The target is a bacterial BPSL0067 family protein.

Target sequence: MEGKPSVGTKQCVALVKFYAKAPASSLWREGAPVKGNMLLREGTAIATFVNGRYPNHASGNHAALYVGQDAGGIYVIDQWSKVNKIQARKLPFLGKNKHGGWADPSNNGDAFSVVE

Starting nanobody (both chains are numbered sequentially): QVQLVESGGGLVQAGGSLRLSCAASGSGSFIYSMGWYRQAPGKQRELVAVINVFGWTKYADSVEGRSTISSDNAKNTVYLQLSSLKPEDTAVYYCNADPGVSLTEPDPDSYWGQGTQVTVSS

The predicted pose of the binder on its target:
């Protein structure tokens, strides 16, 4: 759905703003990568970023609340338009696609950085 | 709104065991964790045990090794098994249902039961 904000994208941002007390997503800046950051606290806002920013009109972006991680992925609380409910799930580390970008960024633990 | 119904408290001899239950009901609220806090007269309310949506647990040092928290998601119920009970465990035990994504402190908007008395006699 190019050019249209998805319901899940709005819902994931709203979740993060409400529960992590984050500012509007236009103010977000990309912080440290989540993968391997074992000091990161529960409830920290995390998101996918493009050139250090959270795009307000691009599809495929996602935001969540960080809970923890293991060798296989990160554990998050998020809300996605397809499910239309707050859910607890694990985002596996899926690596990169054949073009060098992150595979399936919205569902890929590798693609997430701390919201600053 | 979430309503919490506690059961399983009472009088027990030191060295004995109890199982506390907390059934949650109601609509609309996301609950990240459920757990048990206790308060003895003249003391602050303290964490006993908490379990989150992933099944991850945290225990107070004072009960670690002699308590087990578990959940039955089909029944929206959490259980606290306490064993090797001591007189110092005497307190009102409160069930808590917490929308906040943290196991360290209960969110101010969390839900509380009315409490169940546990009394451990020597």
């Amino acid at each position: 759905m190019e050019g249209k904000p998805s319901v899940g994208t709005k819902q994931c941002v709203a979740l993060v703003k409400f529960y992590a007390k984050a500012p509007a997503s236009s103010l977000w800046r990309e912080g440290a990568p989540v993968k391997g950051n074992m000091l990161l606290r529960e409830g920290t806002a995390i998101a996918t970023f493009v050139n250090g920013r959270y795009p307000n009109h691009a599809s495929g972006n996602h935001a969540a609340l960080y809970v923890g991680q293991d060798a296989g992925g990160i554990y998050v609380i998020d809300q996605w338009s397809k499910v239309n409910k707050i859910q607890a799930r694990k985002l596996p580390f899926l690596g990169k696609n054949k073009h060098g970008g992150w595979a399936d960024p919205s569902n890929n633990g590798d693609a997430f950085s701390v919201v600053e | 709104q979430v309503q919490l119904v506690e059961s399983g408290g009472g009088l027990v001899q030191a060295g004995g065991s109890l199982r506390l239950s907390c059934a949650a009901s109601g609509s609309g609220s996301f609950i990240y964790s459920m757990g048990w806090y206790r308060q003895a007269p003249g003391k602050q309310r303290e964490l006993v045990a908490v379990i989150n949506v992933f099944g991850w647990t945290k225990y107070a040092d004072s009960v670690e090794g002699r308590s087990t928290i578990s959940s039955d998601n089909a029944k929206n119920t959490v259980y606290l098994q306490l064993s090797s009970l001591k007189p110092e465990d005497t307190a009102v035990y409160y069930c808590n249902a917490d929308p906040g994504v943290s196991l360290t402190e209960p969110d101010p908007d969390s839900y509380w039961g009315q409490g169940t008395q546990v009394t451990v006699s020597s």

All structures and substitution effects here are computational predictions, not measurements.

What does W56F + L103M do to the starting design?

Result: Predicted affinity increases, making this the current lead. In CDR2, the smaller Phe56 keeps tryptophan's contacts with target Val67 and Tyr75, but not Gly68. In CDR3, Met103 keeps leucine's backbone hydrogen bond to target Glu42 and also packs against that residue. Either substitution could be responsible.

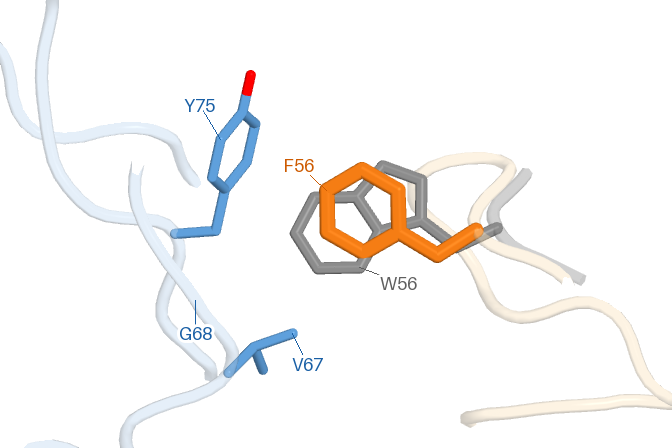
W56F (old side chain gray, new orange) beside target Val67, Gly68 and Tyr75 (blue). Throughout, dashed lines are the polar contacts of just the one model drawn; the discussion ignores those that don't recur across predictions.

How does Y32R + N52S + P99V compare with the current lead?

Result: It ranks far worse, with no reliable pose. In CDR1, Tyr32 hydrogen-bonds to target Glu42 and rests on target Val67 and Ile77, while binder Asn52 and Pro99 make only marginal contact. Arginine could pair with glutamate but may suit the nonpolar neighbors poorly.

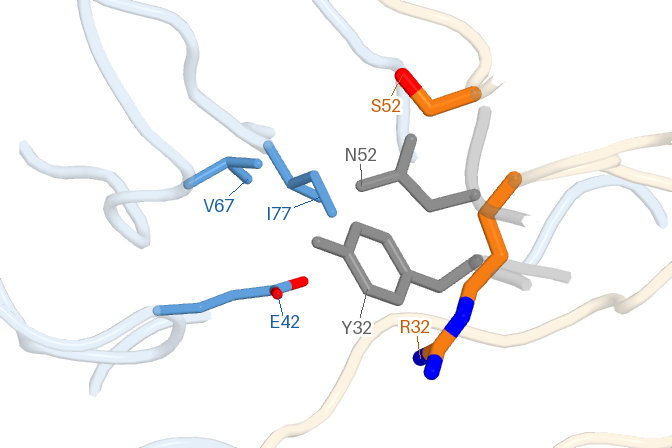
Y32R + N52S near target Glu42, Val67 and Ile77.

What happens with V101L + T104S in CDR3?

Result: Predicted affinity decreases. Valine touches target Gly43 and Ile77, and the longer leucine adds Tyr19, Leu65 and Val67. However, binder Tyr32 loses its hold on target Glu42, so the extra bulk may disturb neighboring contacts. Binder position 104 stays off the target.

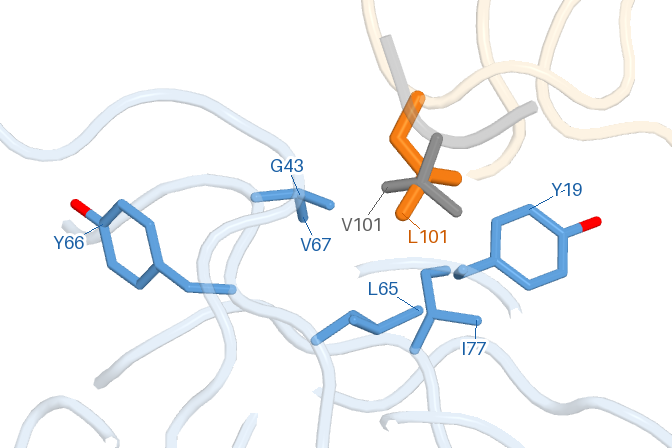
V101L among target Tyr19, Gly43, Leu65, Val67 and Ile77.

How does F30Q + Y32T + F54Y + S102K fare?

Result: It is predicted to destabilize the complex greatly, and no dependable pose emerges. In the current lead, Phe30 covers target Ile77 and Ile86, and Phe54 lies against target Val67, Tyr75, Ile77, Ala88 and Arg89. Losing two aromatic rings and making a third more polar probably spoils this packing.

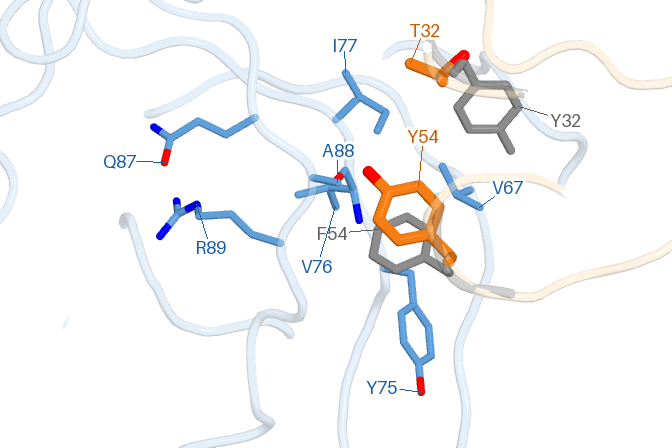
F54Y + Y32T, overlaid on the earlier pose, near target Val67, Tyr75 and Ile77.

What is the effect of Y32F + G55D?

Result: The design ranks worse. Phe32 still meets target Val67 and Ile77, but without a hydroxyl it cannot hydrogen-bond to target Glu42, a plausible cause. Binder Asp55, like the glycine, makes no lasting contact.

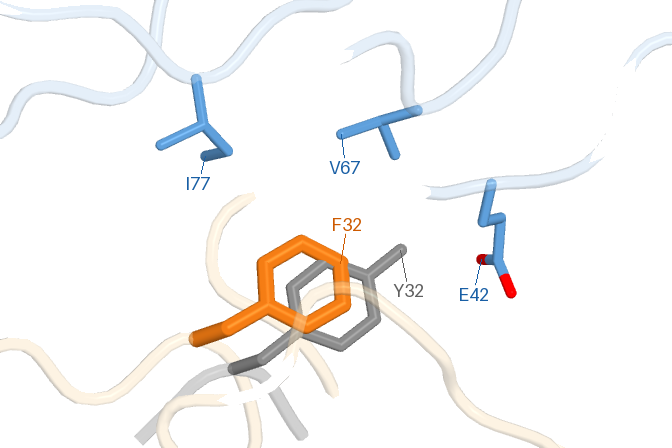
Y32F beside target Glu42, Val67 and Ile77.

What about F30I + F54Y?

Result: Predicted affinity is much lower, and the pose is unresolved. Isoleucine offers target Ile77 and Ile86 less surface than phenylalanine, while tyrosine brings a hydroxyl toward the largely nonpolar patch around target Val67 and Ala88. Either could be costly.

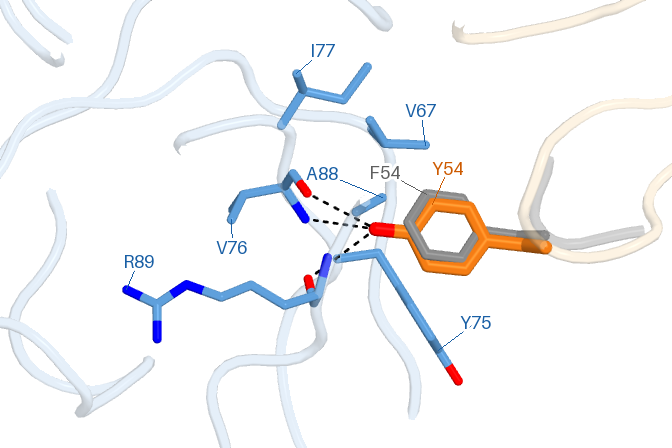
F54Y near target Val67, Tyr75, Ile77, Ala88 and Arg89.

Where does G28D + G55D + T104S + P106V rank?

Result: It ranks better and becomes the current lead. None of the replaced residues holds the target steadily. Now binder Asp28 grazes target Pro5, and binder Ser104 grazes target Glu42. Such faint contacts do not explain the gain, which may reflect loop shape.

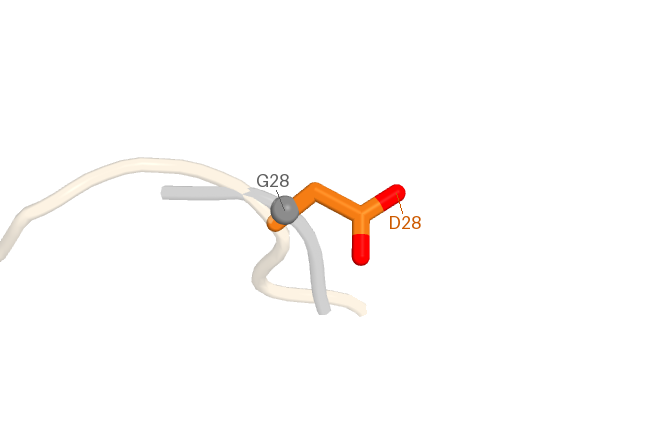
G28D, with no target residue close enough to draw.

How does the current lead respond to D98N + V101L?

Result: Its predicted affinity decreases. Leu101 adds target Leu65 to valine's contacts, but binder Met103 stops packing against target Glu42. Binder position 98 stays out of contact. Again, leucine's longer reach coincides with a loss nearby.

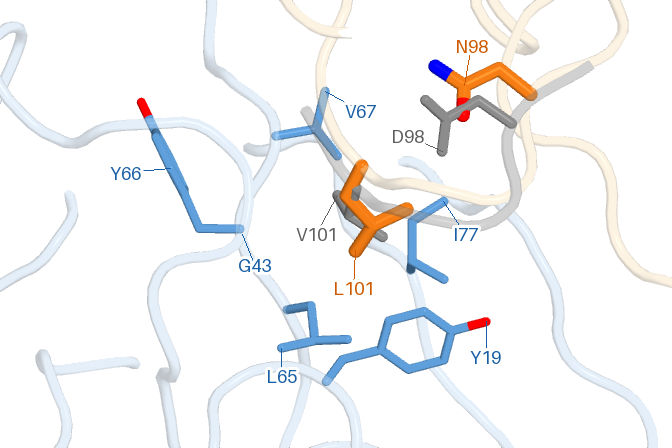
V101L + D98N near target Gly43, Leu65 and Ile77.

What follows from D28F + F30V + F54W + P99M?

Result: The design ranks far worse and has no trustworthy pose. Valine may be too small to cover target Ile77 and Ile86, and tryptophan too large for Phe54's place by target Tyr75 and Ala88, though neither is tested alone.

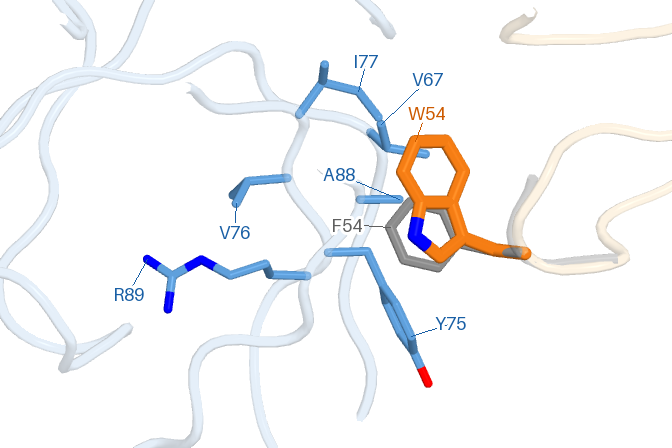
F54W, overlaid on the earlier pose, near target Val67, Tyr75 and Ala88.

What does F30Y + Y32F + P99N do?

Result: Predicted affinity decreases sharply. The binder shifts, with Tyr30 trading target Ile77 for Cys12 and Phe32 lacking the bond to target Glu42. New hydrogen bonds, from binder Asn99 to target Val13 (backbone to backbone) and binder Ser102 to target Glu42, apparently do not compensate.

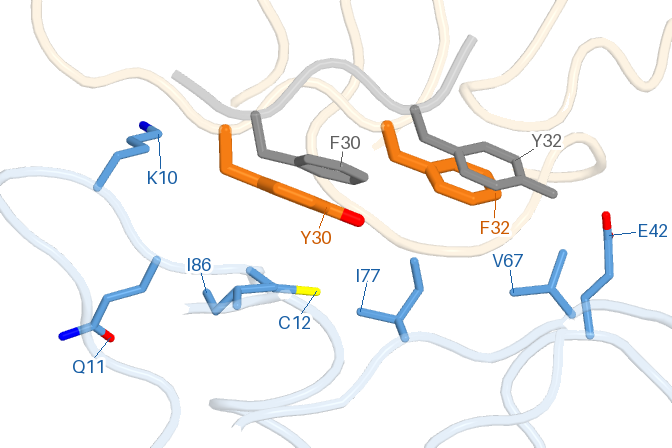
F30Y + Y32F with target Cys12, Glu42, Val67, Ile77 and Ile86.

How does F30W + V53W + S104Y compare?

Result: Predicted affinity is far lower, with no clear placement. All three side chains grow. Tryptophans may crowd the spots where Phe30 meets target Ile77 and Ile86 and where Val53 meets target Ala88.

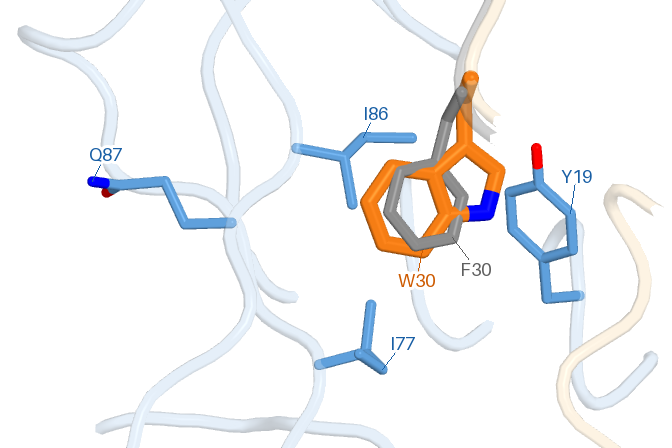
F30W, overlaid on the earlier pose, near target Tyr19, Ile77 and Ile86.

What comes of D28S + M103L + S104N + E105A?

Result: This set is predicted to destabilize the complex. Leu103 keeps methionine's backbone bond and packing with target Glu42, and Ser28 loses only a faint touch on target Pro5. The contacts leave the decline unexplained.

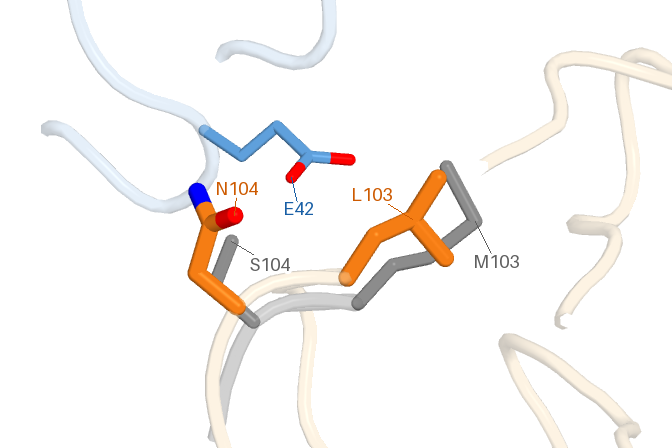
M103L + S104N beside target Glu42.

How does Y32F + V101L fare?

Result: It ranks much worse. Leu101 reaches target Leu65, but the pose moves, and binder positions 32 and 103 both lose their hydrogen bonds and packing with target Glu42. That double loss probably outweighs the added contact.

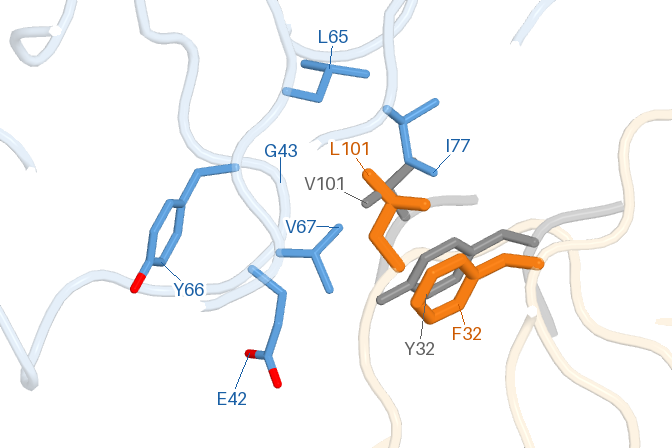
V101L + Y32F near target Glu42, Gly43, Leu65, Val67 and Ile77.

What is the effect of Y32R + F54Y + P99E + S102K?

Result: The design is predicted to destabilize the complex severely and yields no credible pose. It alters two rings that pack against target Val67 and introduces three charges, which may be hard to bury at this interface.

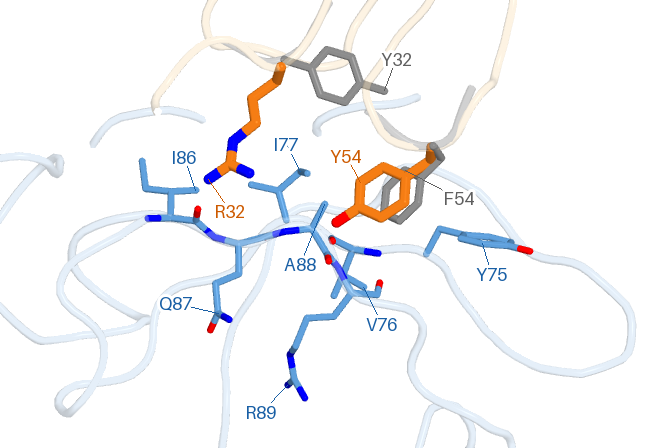
F54Y + Y32R, overlaid on the earlier pose, near target Tyr75, Ile77 and Ala88.

What happens with S29V + D98N + V101L?

Result: Predicted affinity increases, and this becomes the current lead. D98N + V101L alone ranks worse on the same parent, so S29V makes the difference here. Val29 has no stable target contact and may act by reshaping CDR1.

The binder shifts. Its Asp28 now hydrogen-bonds to target Tyr19, and its Ile31 gains packing on target Tyr19 and Ile77. Leu101 touches target Glu42, Gly43 and Leu65. Meanwhile, binder Phe30 leaves target Ile77, and binder Tyr32 gives up target Glu42 and Val67, so its earlier hydrogen bond is dispensable in this pose.

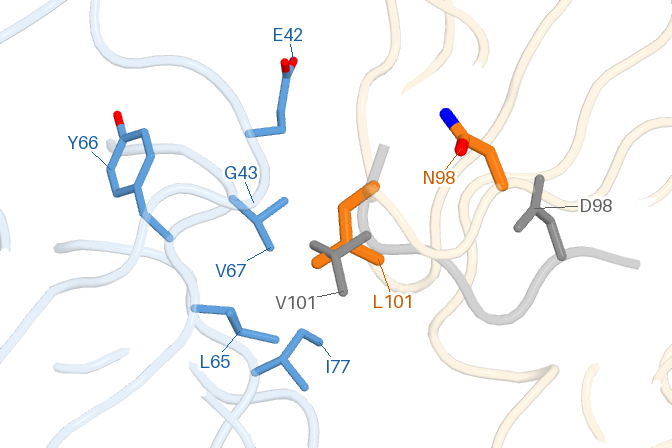
V101L + D98N near target Glu42, Gly43 and Leu65.

Where does I31R + Y32N + F54Y + S102A rank?

Result: Far worse than the current lead, and without a reliable pose. Binder Ile31 packs against target Tyr19, Ile77 and Ile86, and binder Tyr32 also leans on Tyr19. Charged or polar replacements probably fit this hydrophobic surface badly, and F54Y may contribute.

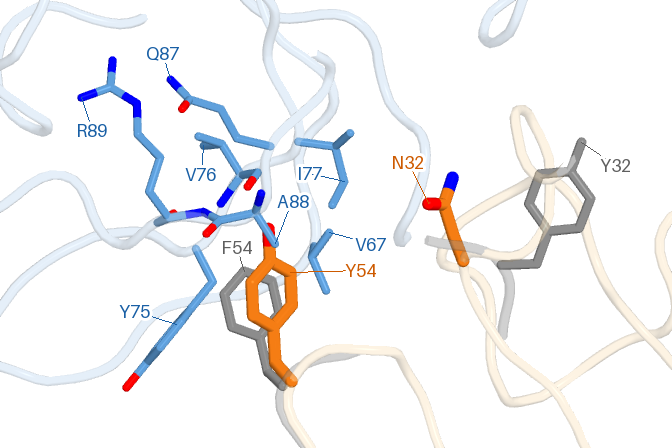
F54Y + Y32N, overlaid on the earlier pose, near target Val67, Tyr75 and Ala88.

What about I31Y + F54M?

Result: Predicted affinity is much lower, and the placement is uncertain. Tyrosine may be too bulky for Ile31's niche, while flexible methionine lacks the flat ring that Phe54 presents to target Val67, Tyr75, Val76, Ala88 and Arg89.

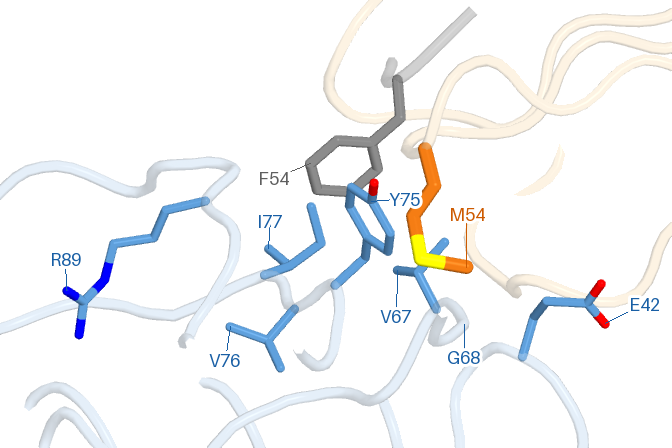
F54M near target Val67, Tyr75, Val76 and Arg89.

What does L101N + M103Y do in CDR3?

Result: Predicted affinity decreases steeply. Polar Asn101 swaps leucine's contacts with target Glu42, Gly43 and Leu65 for Ile77. Tyr103 keeps the packing on target Glu42, and both it and binder Ser102 gain hydrogen bonds there. Yet binder Asp28 and Tyr32 lose target Tyr19, which may cost more.

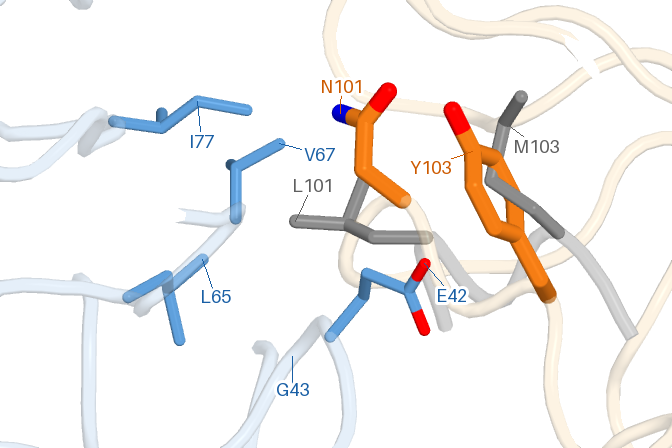
L101N + M103Y near target Glu42, Gly43, Leu65 and Ile77.

How does F30N + F56W compare?

Result: It ranks far worse, with no dependable pose. Asparagine removes the ring that packs against target Ile86, and tryptophan enlarges the one against target Tyr75. The starting design accommodates Trp56, so F30N is the likelier cause, although the pose has since changed.

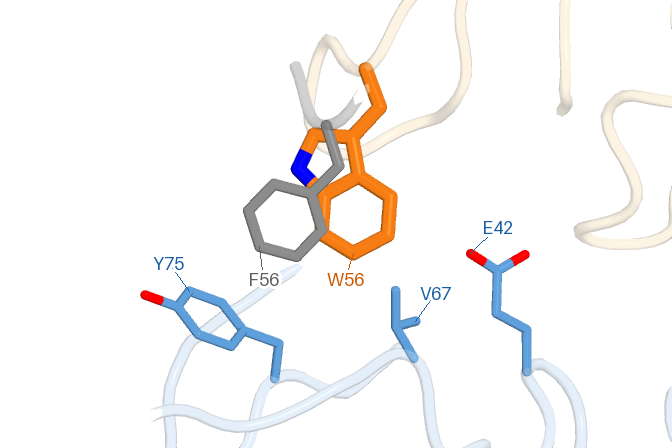
F56W near target Glu42, Val67 and Tyr75.

The best design overall carries G28D + S29V + G55D + W56F + D98N + V101L + L103M + T104S + P106V. It ranks far better than the start, and its interface is predicted with moderate confidence.

Final sequence: QVQLVESGGGLVQAGGSLRLSCAASGSDVFIYSMGWYRQAPGKQRELVAVINVFDFTKYADSVEGRSTISSDNAKNTVYLQLSSLKPEDTAVYYCNANPGLSMSEVDPDSYWGQGTQVTVSS

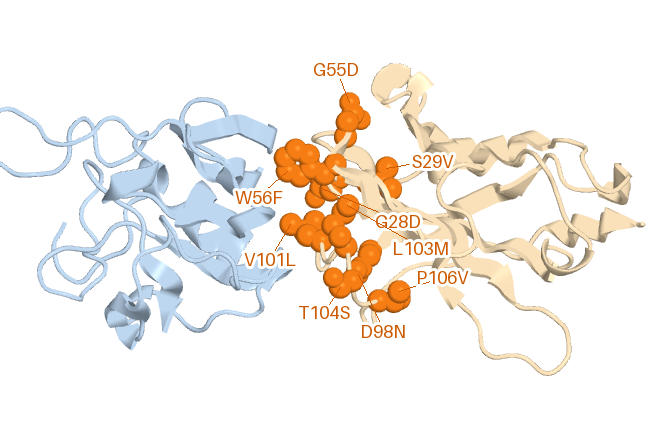
The final complex, with the target pale blue, the binder pale orange and substituted side chains as orange spheres.

For this target, the predictions favor broad hydrophobic packing with a few polar anchors. In CDR1, they favor Phe30 and Ile31 against target Ile86, with Ile31 also covering target Ile77 and Tyr19. Binder Tyr32 and Pro99 pack against that same tyrosine, and Asp28 hydrogen-bonds to it. In CDR2, they favor small Val53 on target Ala88, Phe54 across the strand residues from target Val67 to Arg89, and Phe56 on target Tyr75. In CDR3, nonpolar Leu101 and Met103 rest against target Glu42, with the leucine reaching target Leu65, and binder Asp109 forms a salt bridge to target Lys21. Leu101 appears in an improved design only alongside Val29, so residues outside the contact surface matter too.

The predictions disfavor polar, charged or resized replacements at binder positions 30, 31, 32 and 54. Every design altering one of these ranks worse, though always with other substitutions present. They also warn against adding a contact at the expense of those already holding the loops in place.